The surface in question belongs to an IrrE N-terminal-like domain-containing protein from Streptococcus. The binder, a nanobody, covers a patch where helices meet loops and short stretches of strand, mixing oily side chains with polar groups.

Target sequence: MERDKIEAIVSNLQHSLELEVPIDFNKFDNILSDLTIQYNCKDLDVDGRISKDEIGNYVVQLKNDGQSPRDRFTLAHELGHLFLGHVDQYETLYRRGANELEYAANEFAADLLMPKDIFNTKVDEYTNSDNICNITEVSNFFGVSESAVLTRGRFLGRFPWK

Starting nanobody: QVQLVESGGGLVQTGGSLRLSCAASGRTFSIATMGWFRQAPGKEREFVSSINGIMGDTFYANSVKGRFTISRDNAKNTVYLQMNSLKAEDTAVYYCAAGNGIRLRALTEESVDYWGQGTQVTVSS

Predicted structure:
């Protein structure tokens, strides 16, 4: 149920913002009139954060410039909190607990950065005749870490569990 | 060019129901935030309800919560307002509204770019 909701929201975003892989996060705050993404927030005590400003607009802050695979996943994760309603829903926070919300935001980030059909195509493309996938090439294509690729592939049934 | 056409208004007794429709033309309405405002005689236009095209979130003025339900049908490019338990104070011209940009929050009058012509709703005792 929650997985289906996450996939639907990601699909709507891909369509509405005309997202392409690798994801260009400038599409988000250029098109969504009540969202701002701020980079290089060096005083931030975490890698990323989402909040509302005094008039109710959403602000995502990143400590760094948003270019690294870690930064890109952090940004997608914070956007997951926004689009899954975690910022505005007090009852959801109390009923589900913080760990569940973080898992959902991670699932959102994986779906956004590595859409299932494109991920499967790239795994096929970078898998050799011995059935060995070049994880580095897949990670470079999506702009994510090799760990993120391995995790995604395991959940999608493309890679064996350890 | 974006065009909004309301229908479904009319005369109804207190406690009754009406369903308003707003048919939209234009390519942006599958993703836009659309909603309803109303204006009673001698009063300023006020927010009634809006629906977000990305997440499907709905927003309501406090005066209509629990009685009105907004919904949309993307295949028909149509937004609906189901109005139940109608009261005399619901008498107004109801306007369909849409923003040109994509908003995640409820519509405000400042964020509306397109207005319909309005449809009269009259609630009598």
């Amino acid at each position: 149920m929650e997985r289906d909701k996450i996939e639907a929201i990601v699909s709507n975003l891909q369509h509405s913002l005309e997202l392409e892989v690798p994801i260009d996060f400038n599409k988000f705050d250029n098109i969504l009139s009540d969202l701002t993404i701020q980079y290089n927030c060096k005083d931030l005590d975490v890698d990323g954060r989402i909040s509302k400003d005094e008039i109710g607009n959403y602000v995502v802050q990143l400590k760094n410039d948003g270019q690294s695979p870690r930064d890109r996943f952090t940004l997608a994760h914070e956007l997951g909190h926004l689009f899954l309603g975690h910022v505005d829903q007090y009852e959801t926070l109390y009923r589900r607990g913080a760990n569940e919300l973080e898992y959902a935001a991670n699932e959102f980030a994986a779906d956004l950065l590595m859409p299932k059909d494109i991920f499967n195509t790239k795994v096929d493309e970078y898998t050799n005749s011995d059935n060995i996938c070049n994880i580095t090439e897949v990670s470079n294509f999506f702009g994510v870490s090799e760990s993120a690729v391995l995790t995604r592939g395991r959940f999608l049934g493309r890679f064996p569990w350890k | 060019q974006v065009q909004l056409v309301e229908s479904g208004g009319g005369l109804v007794q207190t406690g009754g129901s009406l369903r308003l429709s707003c048919a939209a033309s234009g390519r942006t309405f599958s993703i836009a935030t659309m909603g309803w405002f109303r204006q009673a005689p001698g009063k300023e236009r006020e927010f009634v309800s809006s629906i977000n095209g990305i997440m499907g979130d709905t927003f309501y003025a406090n005066s209509v919560k629990g009685r009105f339900t907004i919904s949309r049908d993307n295949a028909k490019n149509t937004v609906y307002l189901q109005m139940n338990s109608l009261k005399a104070e619901d008498t107004a011209v109801y306007y369909c509204a849409a923003g040109n940009g994509i908003r995640l929050r409820a519509l405000t009058e400042e964020s509306v770019d397109y207005w319909g012509q309005g449809t009269q709703v009259t609630v009598s005792s």

On the target, L13, L32, Y58 and F83 supply hydrophobic surface, while N12, S16, S33 and the acidic D34 are polar. Numbering runs sequentially along each chain, with no antibody scheme. All structures and binding changes here come from computer prediction, not from lab measurement. Each round mutates the running best, initially the starting nanobody, which has no reliable placement on the target.

## Round 1: CDR1 and CDR3

What do I31V in the binder's CDR1 loop and I102P, R103K and R105M in CDR3 do? The old residues have no dependable contacts to describe.

Prediction: The modelled interaction gets weaker, and the starting design stays. With both placements uncertain, contacts cannot explain why.

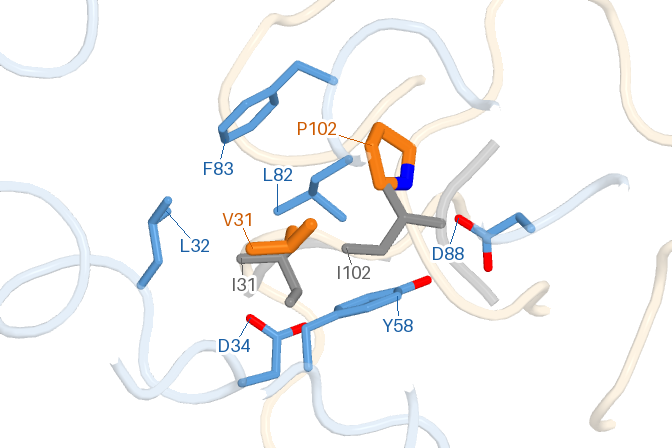
I102P and I31V near target L32, D34 and F83, with the old binder laid onto the new pose, old side chains in gray, new ones in orange and target residues in blue. Each close-up shows one of several predicted models, with close polar atoms joined by dashes; the description keeps to bonds found in a majority of the models.

## Round 2: Two lysines

What if F29K and R103K go into that same unsettled starting design?

Prediction: The modelled interaction gets stronger, making this the running best. The binder now has a definite position, with K29 against target E18 and a backbone hydrogen bond linking K103 to target D34. Lysines plausibly suit these acidic neighbours, though neither mutation can be credited alone.

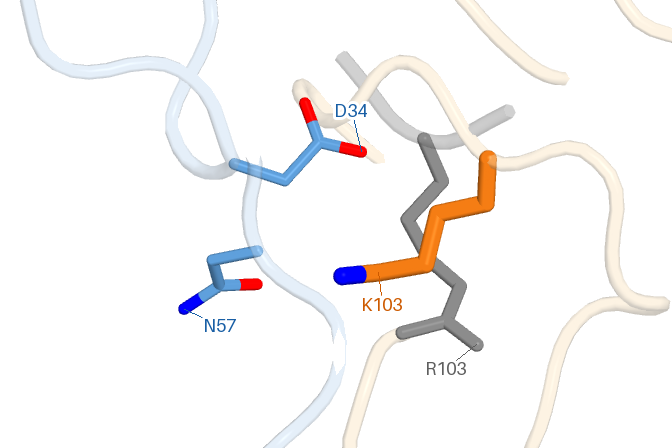
R103K beside target D34 and N57, with the old binder superimposed on the new pose.

## Round 3: Glycine at 54

In CDR2, I54 rests against target L13 and F83 and makes a backbone hydrogen bond to N12. How does I54G fare?

Prediction: A much weaker modelled interaction results, and the mutation is dropped. The binder can no longer be placed reliably. Glycine removes the hydrophobic side chain and loosens the backbone, and either could unsettle the loop.

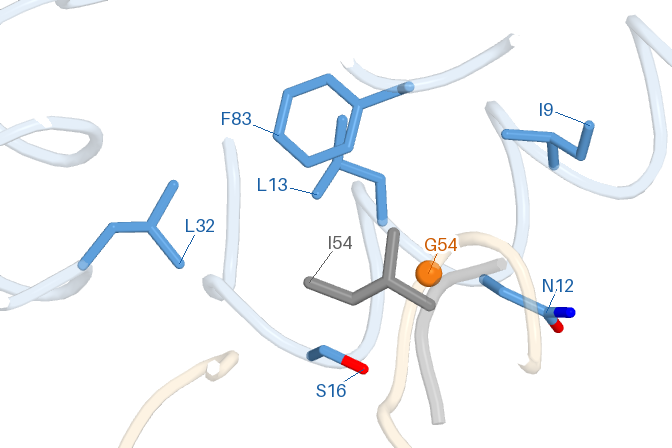
I54G among target N12, L13 and F83.

## Round 4: Glutamate, proline and alanine

Like I54, binder G53 has a backbone hydrogen bond to target N12, while G101 only grazes target S33 and D34. What comes of G53E, I54P and G101A?

Prediction: The modelled interaction weakens sharply, so the running best stands. No trustworthy arrangement emerges. Losing isoleucine's packing against target L13 and F83 may contribute, but the three effects cannot be separated.

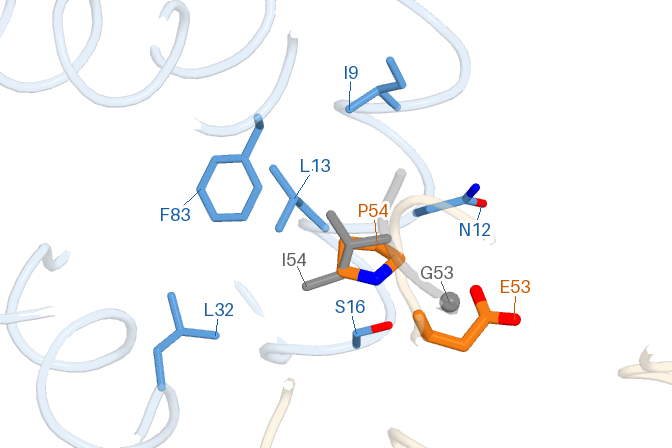
I54P and G53E near target N12, L13 and F83.

## Round 5: Leucine at 53

What does G53L do alone, at a glycine whose backbone bonds to target N12?

Prediction: The modelled interaction gets much weaker, and glycine stays. The binder's position becomes uncertain. The old contact does not explain this, since leucine can make backbone hydrogen bonds too.

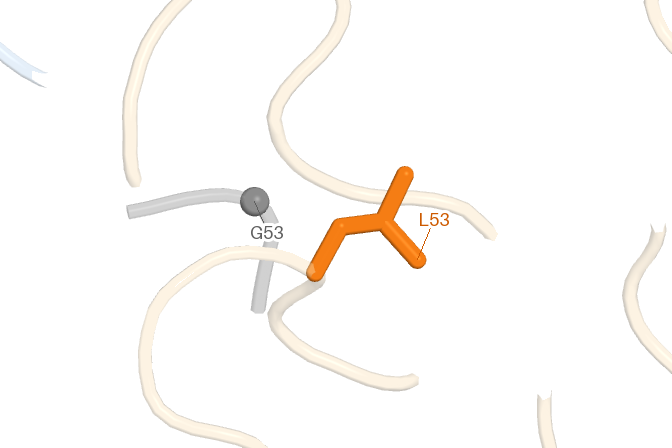
G53L, with no target residue near enough to draw.

## Round 6: Histidines and arginine

Binder K29 touches target E18, I102 lies against target L32 and F83, and both I102 and K103 have backbone hydrogen bonds to target D34. What follows from K29H, I102H and K103R?

Prediction: Together they make the modelled interaction far weaker and are discarded. There is no reliable pose to inspect. Polar histidine may suit the oily patch at 102 poorly, although the other mutations could share the blame.

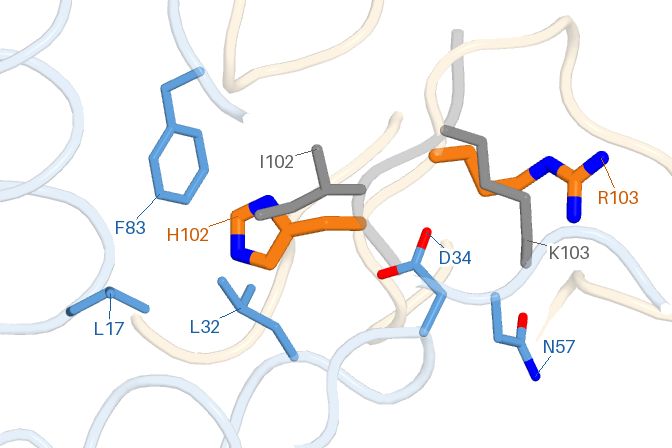
I102H and K103R near target L32, D34 and F83, with the variant overlaid on the earlier pose.

## Round 7: Glycine at 30

In CDR1, S30 just brushes target I31. What happens with S30G?

Prediction: The modelled interaction gets much stronger, and S30G joins the running best. G30 forms a backbone-to-backbone hydrogen bond with target S16. Elsewhere, binder K29 meets target L17, framework N77 hydrogen bonds to target H15, and N100 pairs backbones with target S33. Glycine can adopt backbone angles that other residues resist, which may let the whole binder settle closer.

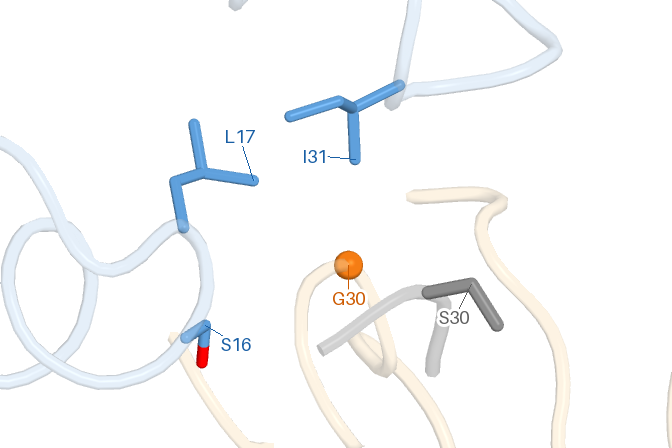
S30G beside target S16, L17 and I31.

## Round 8: Positions 31, 100 and 104

Binder I31 skims target S16, N100 pairs backbones with target S33, and L104 leans on target D88. How do I31L, N100T and L104N change things?

Prediction: A far stronger modelled interaction carries all three forward. L31 gains a backbone hydrogen bond to S16. T100 keeps the backbone pairing and adds hydrogen bonding to S33, while N104 only lightly meets target Y58, D88 and Q89. The added bonds probably help, with threonine's hydroxyl a natural partner for serine, but no mutation is isolated.

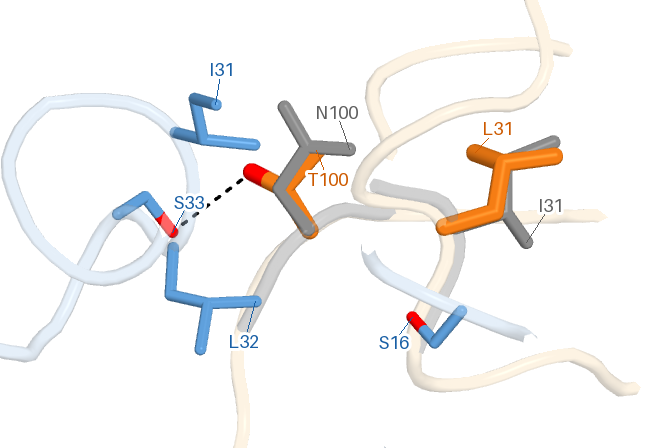
N100T and I31L near target S16, I31, L32 and S33.

## Round 9: Positions 52, 101 and 102

Binder N52 has no persistent contact, and G101 makes a backbone hydrogen bond to target S33. I102 sits against target L32, Y58, L82 and F83, with a backbone bond to D34. What do N52H, G101S and I102V bring?

Prediction: The modelled interaction becomes much weaker, leaving the running best unchanged. H52 finds no steady partner. S101 hydrogen bonds to D34, and K103 to the backbone of target I55. However, V102 retains only L32 and the D34 bond, T100 loses its bonds to S33, and K29 leaves target L17. These losses seem to outweigh the gains, though which mutation causes them is unclear.

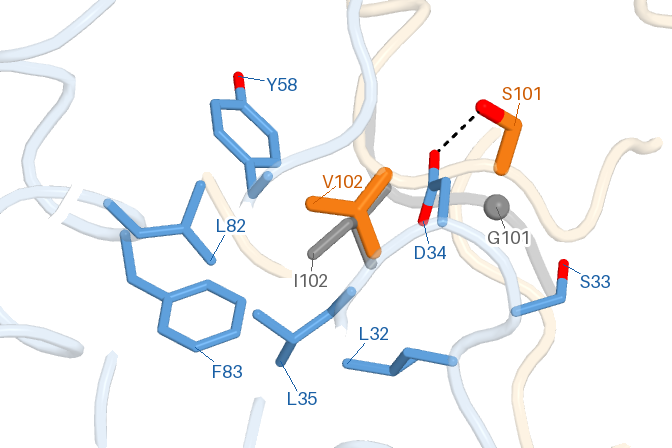
I102V and G101S among target L32, S33, D34, Y58 and F83.

## Round 10: Alanine, histidine and glutamate

Binder T28 grazes target S16 and E18, while L31 and G101 make backbone hydrogen bonds to target S16 and S33, respectively. What about T28A, L31H and G101E?

Prediction: This set greatly weakens the modelled interaction and is set aside. The binder has no dependable placement. Glutamate near target D34 could cause repulsion, but that is only one candidate.

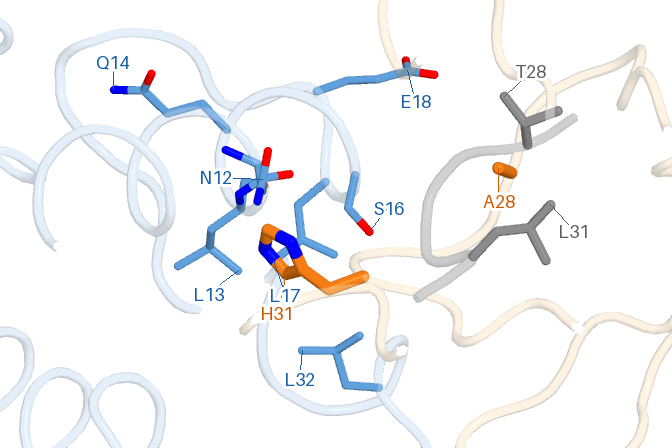
L31H and T28A near target S16, L17 and E18, with the variant laid onto the earlier pose.

## Round 11: CDR2 and CDR3

Binder G53 and G101 make backbone bonds to target N12 and S33, I102 covers the hydrophobic patch around target F83, and E110 has no lasting contact. What happens when G53L, G101S, I102V and E110S are combined?

Prediction: The modelled interaction gets stronger, and all four enter the running best. L53 keeps the N12 bond, and S101 bonds to both S33 and D34. V102 nestles against target L32, D34, Y58 and F83 and pairs backbones with S33, while S110 has no steady partner. T100 adds a backbone bond to S33, and K103 bonds to target I55's backbone. In exchange, I54 leaves target S16, and binder N74 loses its bonds to target N12 and H15.

Three of these mutations appeared in weaker designs in rounds 5 and 9, so context appears to matter. A better seated CDR3 may explain the gain, but no single mutation earns the credit.

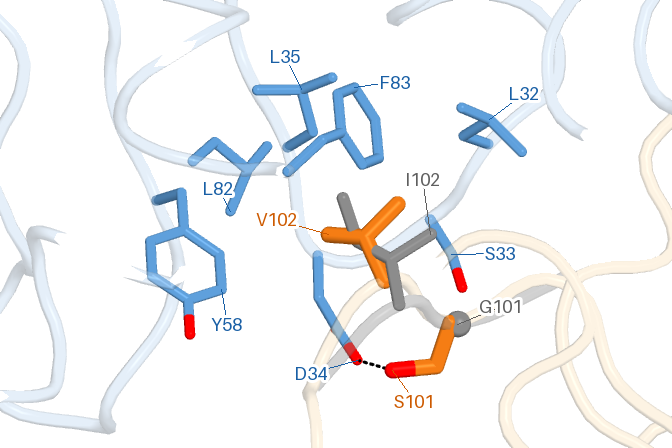
I102V and G101S beside target S33, D34, Y58 and F83.

## Round 12: Glutamine and phenylalanine

Binder I54 still covers target L13 and F83. K103 lies along target D34 and N57, hydrogen bonding to N57 and the I55 backbone. Where do I54Q and K103F lead?

Prediction: They lead to a much weaker modelled interaction, and neither is kept. The pose becomes uncertain. Both look mismatched: glutamine brings a polar group to oily partners, and phenylalanine lacks lysine's charge and side-chain hydrogen bonding.

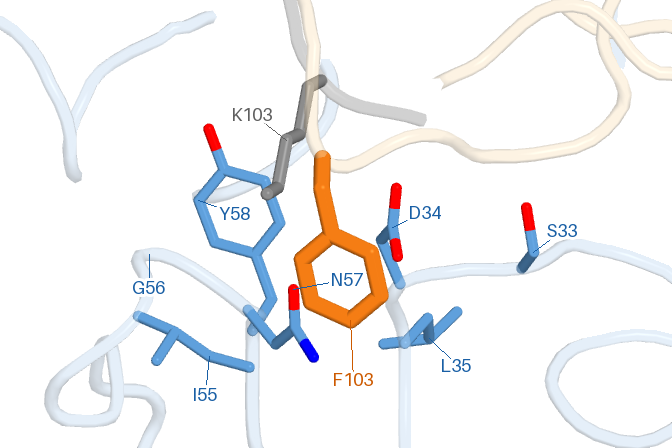
K103F near target D34, I55 and N57, with the variant superimposed on the earlier pose.

## Round 13: Aspartate at 101

Binder S101 hydrogen bonds to target D34 and has a backbone bond to S33. What does S101D do?

Prediction: The modelled interaction weakens, so serine remains. D101 presses against D34, bringing negative charges together. I54 regains target S16, and V102 and K103 gain backbone bonds to D34, but T100 and V102 lose backbone bonding to S33, and V102 stops packing against D34. Repulsion probably shifts the loop.

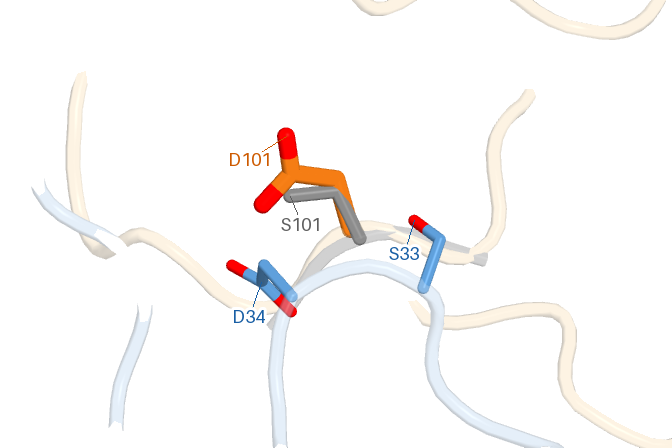
S101D beside target S33 and D34.

## Round 14: Two rings

Binder I54 contacts target L13 and F83, and V102 contacts target L32, D34, Y58 and F83. How do I54H and V102F fare?

Prediction: The modelled interaction is far weaker, and the running best holds. No reliable placement remains. Rings may fit poorly where branched aliphatic side chains sat, though either mutation could be responsible.

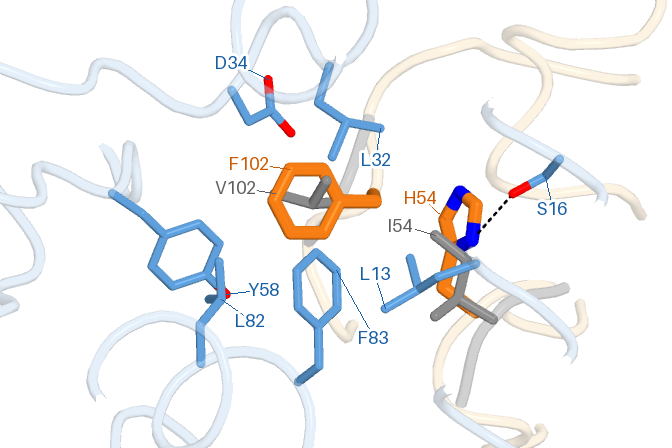
V102F and I54H among target L13, L32, Y58 and F83.

## Round 15: Positions 53, 54, 101 and 103

Binder L53 and I54 bond to target N12, S101 to target S33 and D34, and K103 to target I55 and N57. What results from L53N, I54V, S101P and K103I?

Prediction: The modelled interaction gets much weaker, and none is retained. The binder's position is unresolved. Removing serine's hydroxyl and lysine's amine could undo CDR3's polar contacts, while valine offers less packing surface at 54.

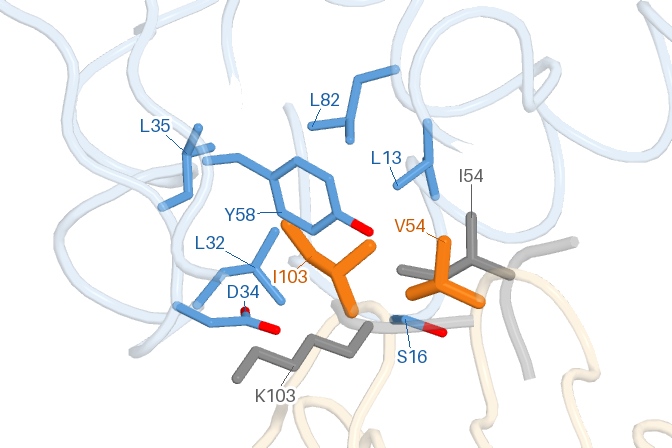
K103I and I54V near target L13, L32, D34 and Y58.

## Round 16: All three loops

Binder G30 pairs backbones with target S16, L53 and I54 bond to target N12, and T100 bonds to target S33. What do G30P, L53W, I54T and T100G do?

Prediction: With a far weaker modelled interaction, this set is dropped. There is no credible pose to show why. Proline's rigid backbone at 30 and reduced hydrophobic surface at 54 are plausible contributors.

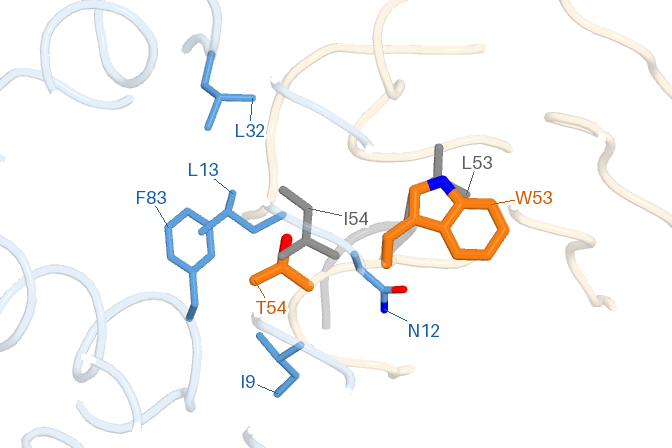
I54T and L53W near target N12, L13 and F83, with the variant overlaid on the earlier pose.

## What this target wants

The best design comes from round 11, and its modelled interaction is much stronger than the start's, with a confidently predicted interface. It carries F29K, S30G, I31L, G53L, N100T, G101S, I102V, R103K, L104N and E110S.

Final sequence: QVQLVESGGGLVQTGGSLRLSCAASGRTKGLATMGWFRQAPGKEREFVSSINLIMGDTFYANSVKGRFTISRDNAKNTVYLQMNSLKAEDTAVYYCAAGTSVKNRALTESSVDYWGQGTQVTVSS

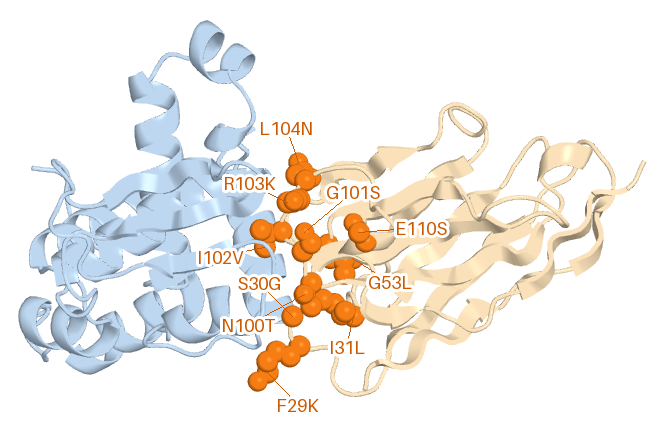
The final complex, with the target pale blue, the binder pale orange and side chains that differ from the start as orange spheres.

The predictions favor aliphatic side chains around target F83: isoleucine at binder 54, which also reaches target L13, and valine or isoleucine at 102, which also meets target L32 and Y58. Binder M55 adds packing against F83. Every variant replacing I54 fares much worse, though only glycine is tested alone.

Around that core, they favor hydrogen bonds, often through the backbone. Glycine at binder 30, the one isolated gain, joins L31 in bonding to target S16. Binder 53 and 54 hold target N12, with leucine at 53 acceptable only in some contexts. Small hydroxyl side chains at 100 and 101 suit target S33 and D34. Lysines fit at 29, by target E18 despite nearby K27, and at 103, by target D34 and N57. Framework K76 and N77 extend the interface to target S11, N12 and H15.

The predictions disfavor an acid at binder 101 and removing the side chain at 54. Less certainly, since the mutations come in groups, they argue against polar or ring-shaped replacements at 54 and 102, hydrophobic residues at 103, and proline at 30.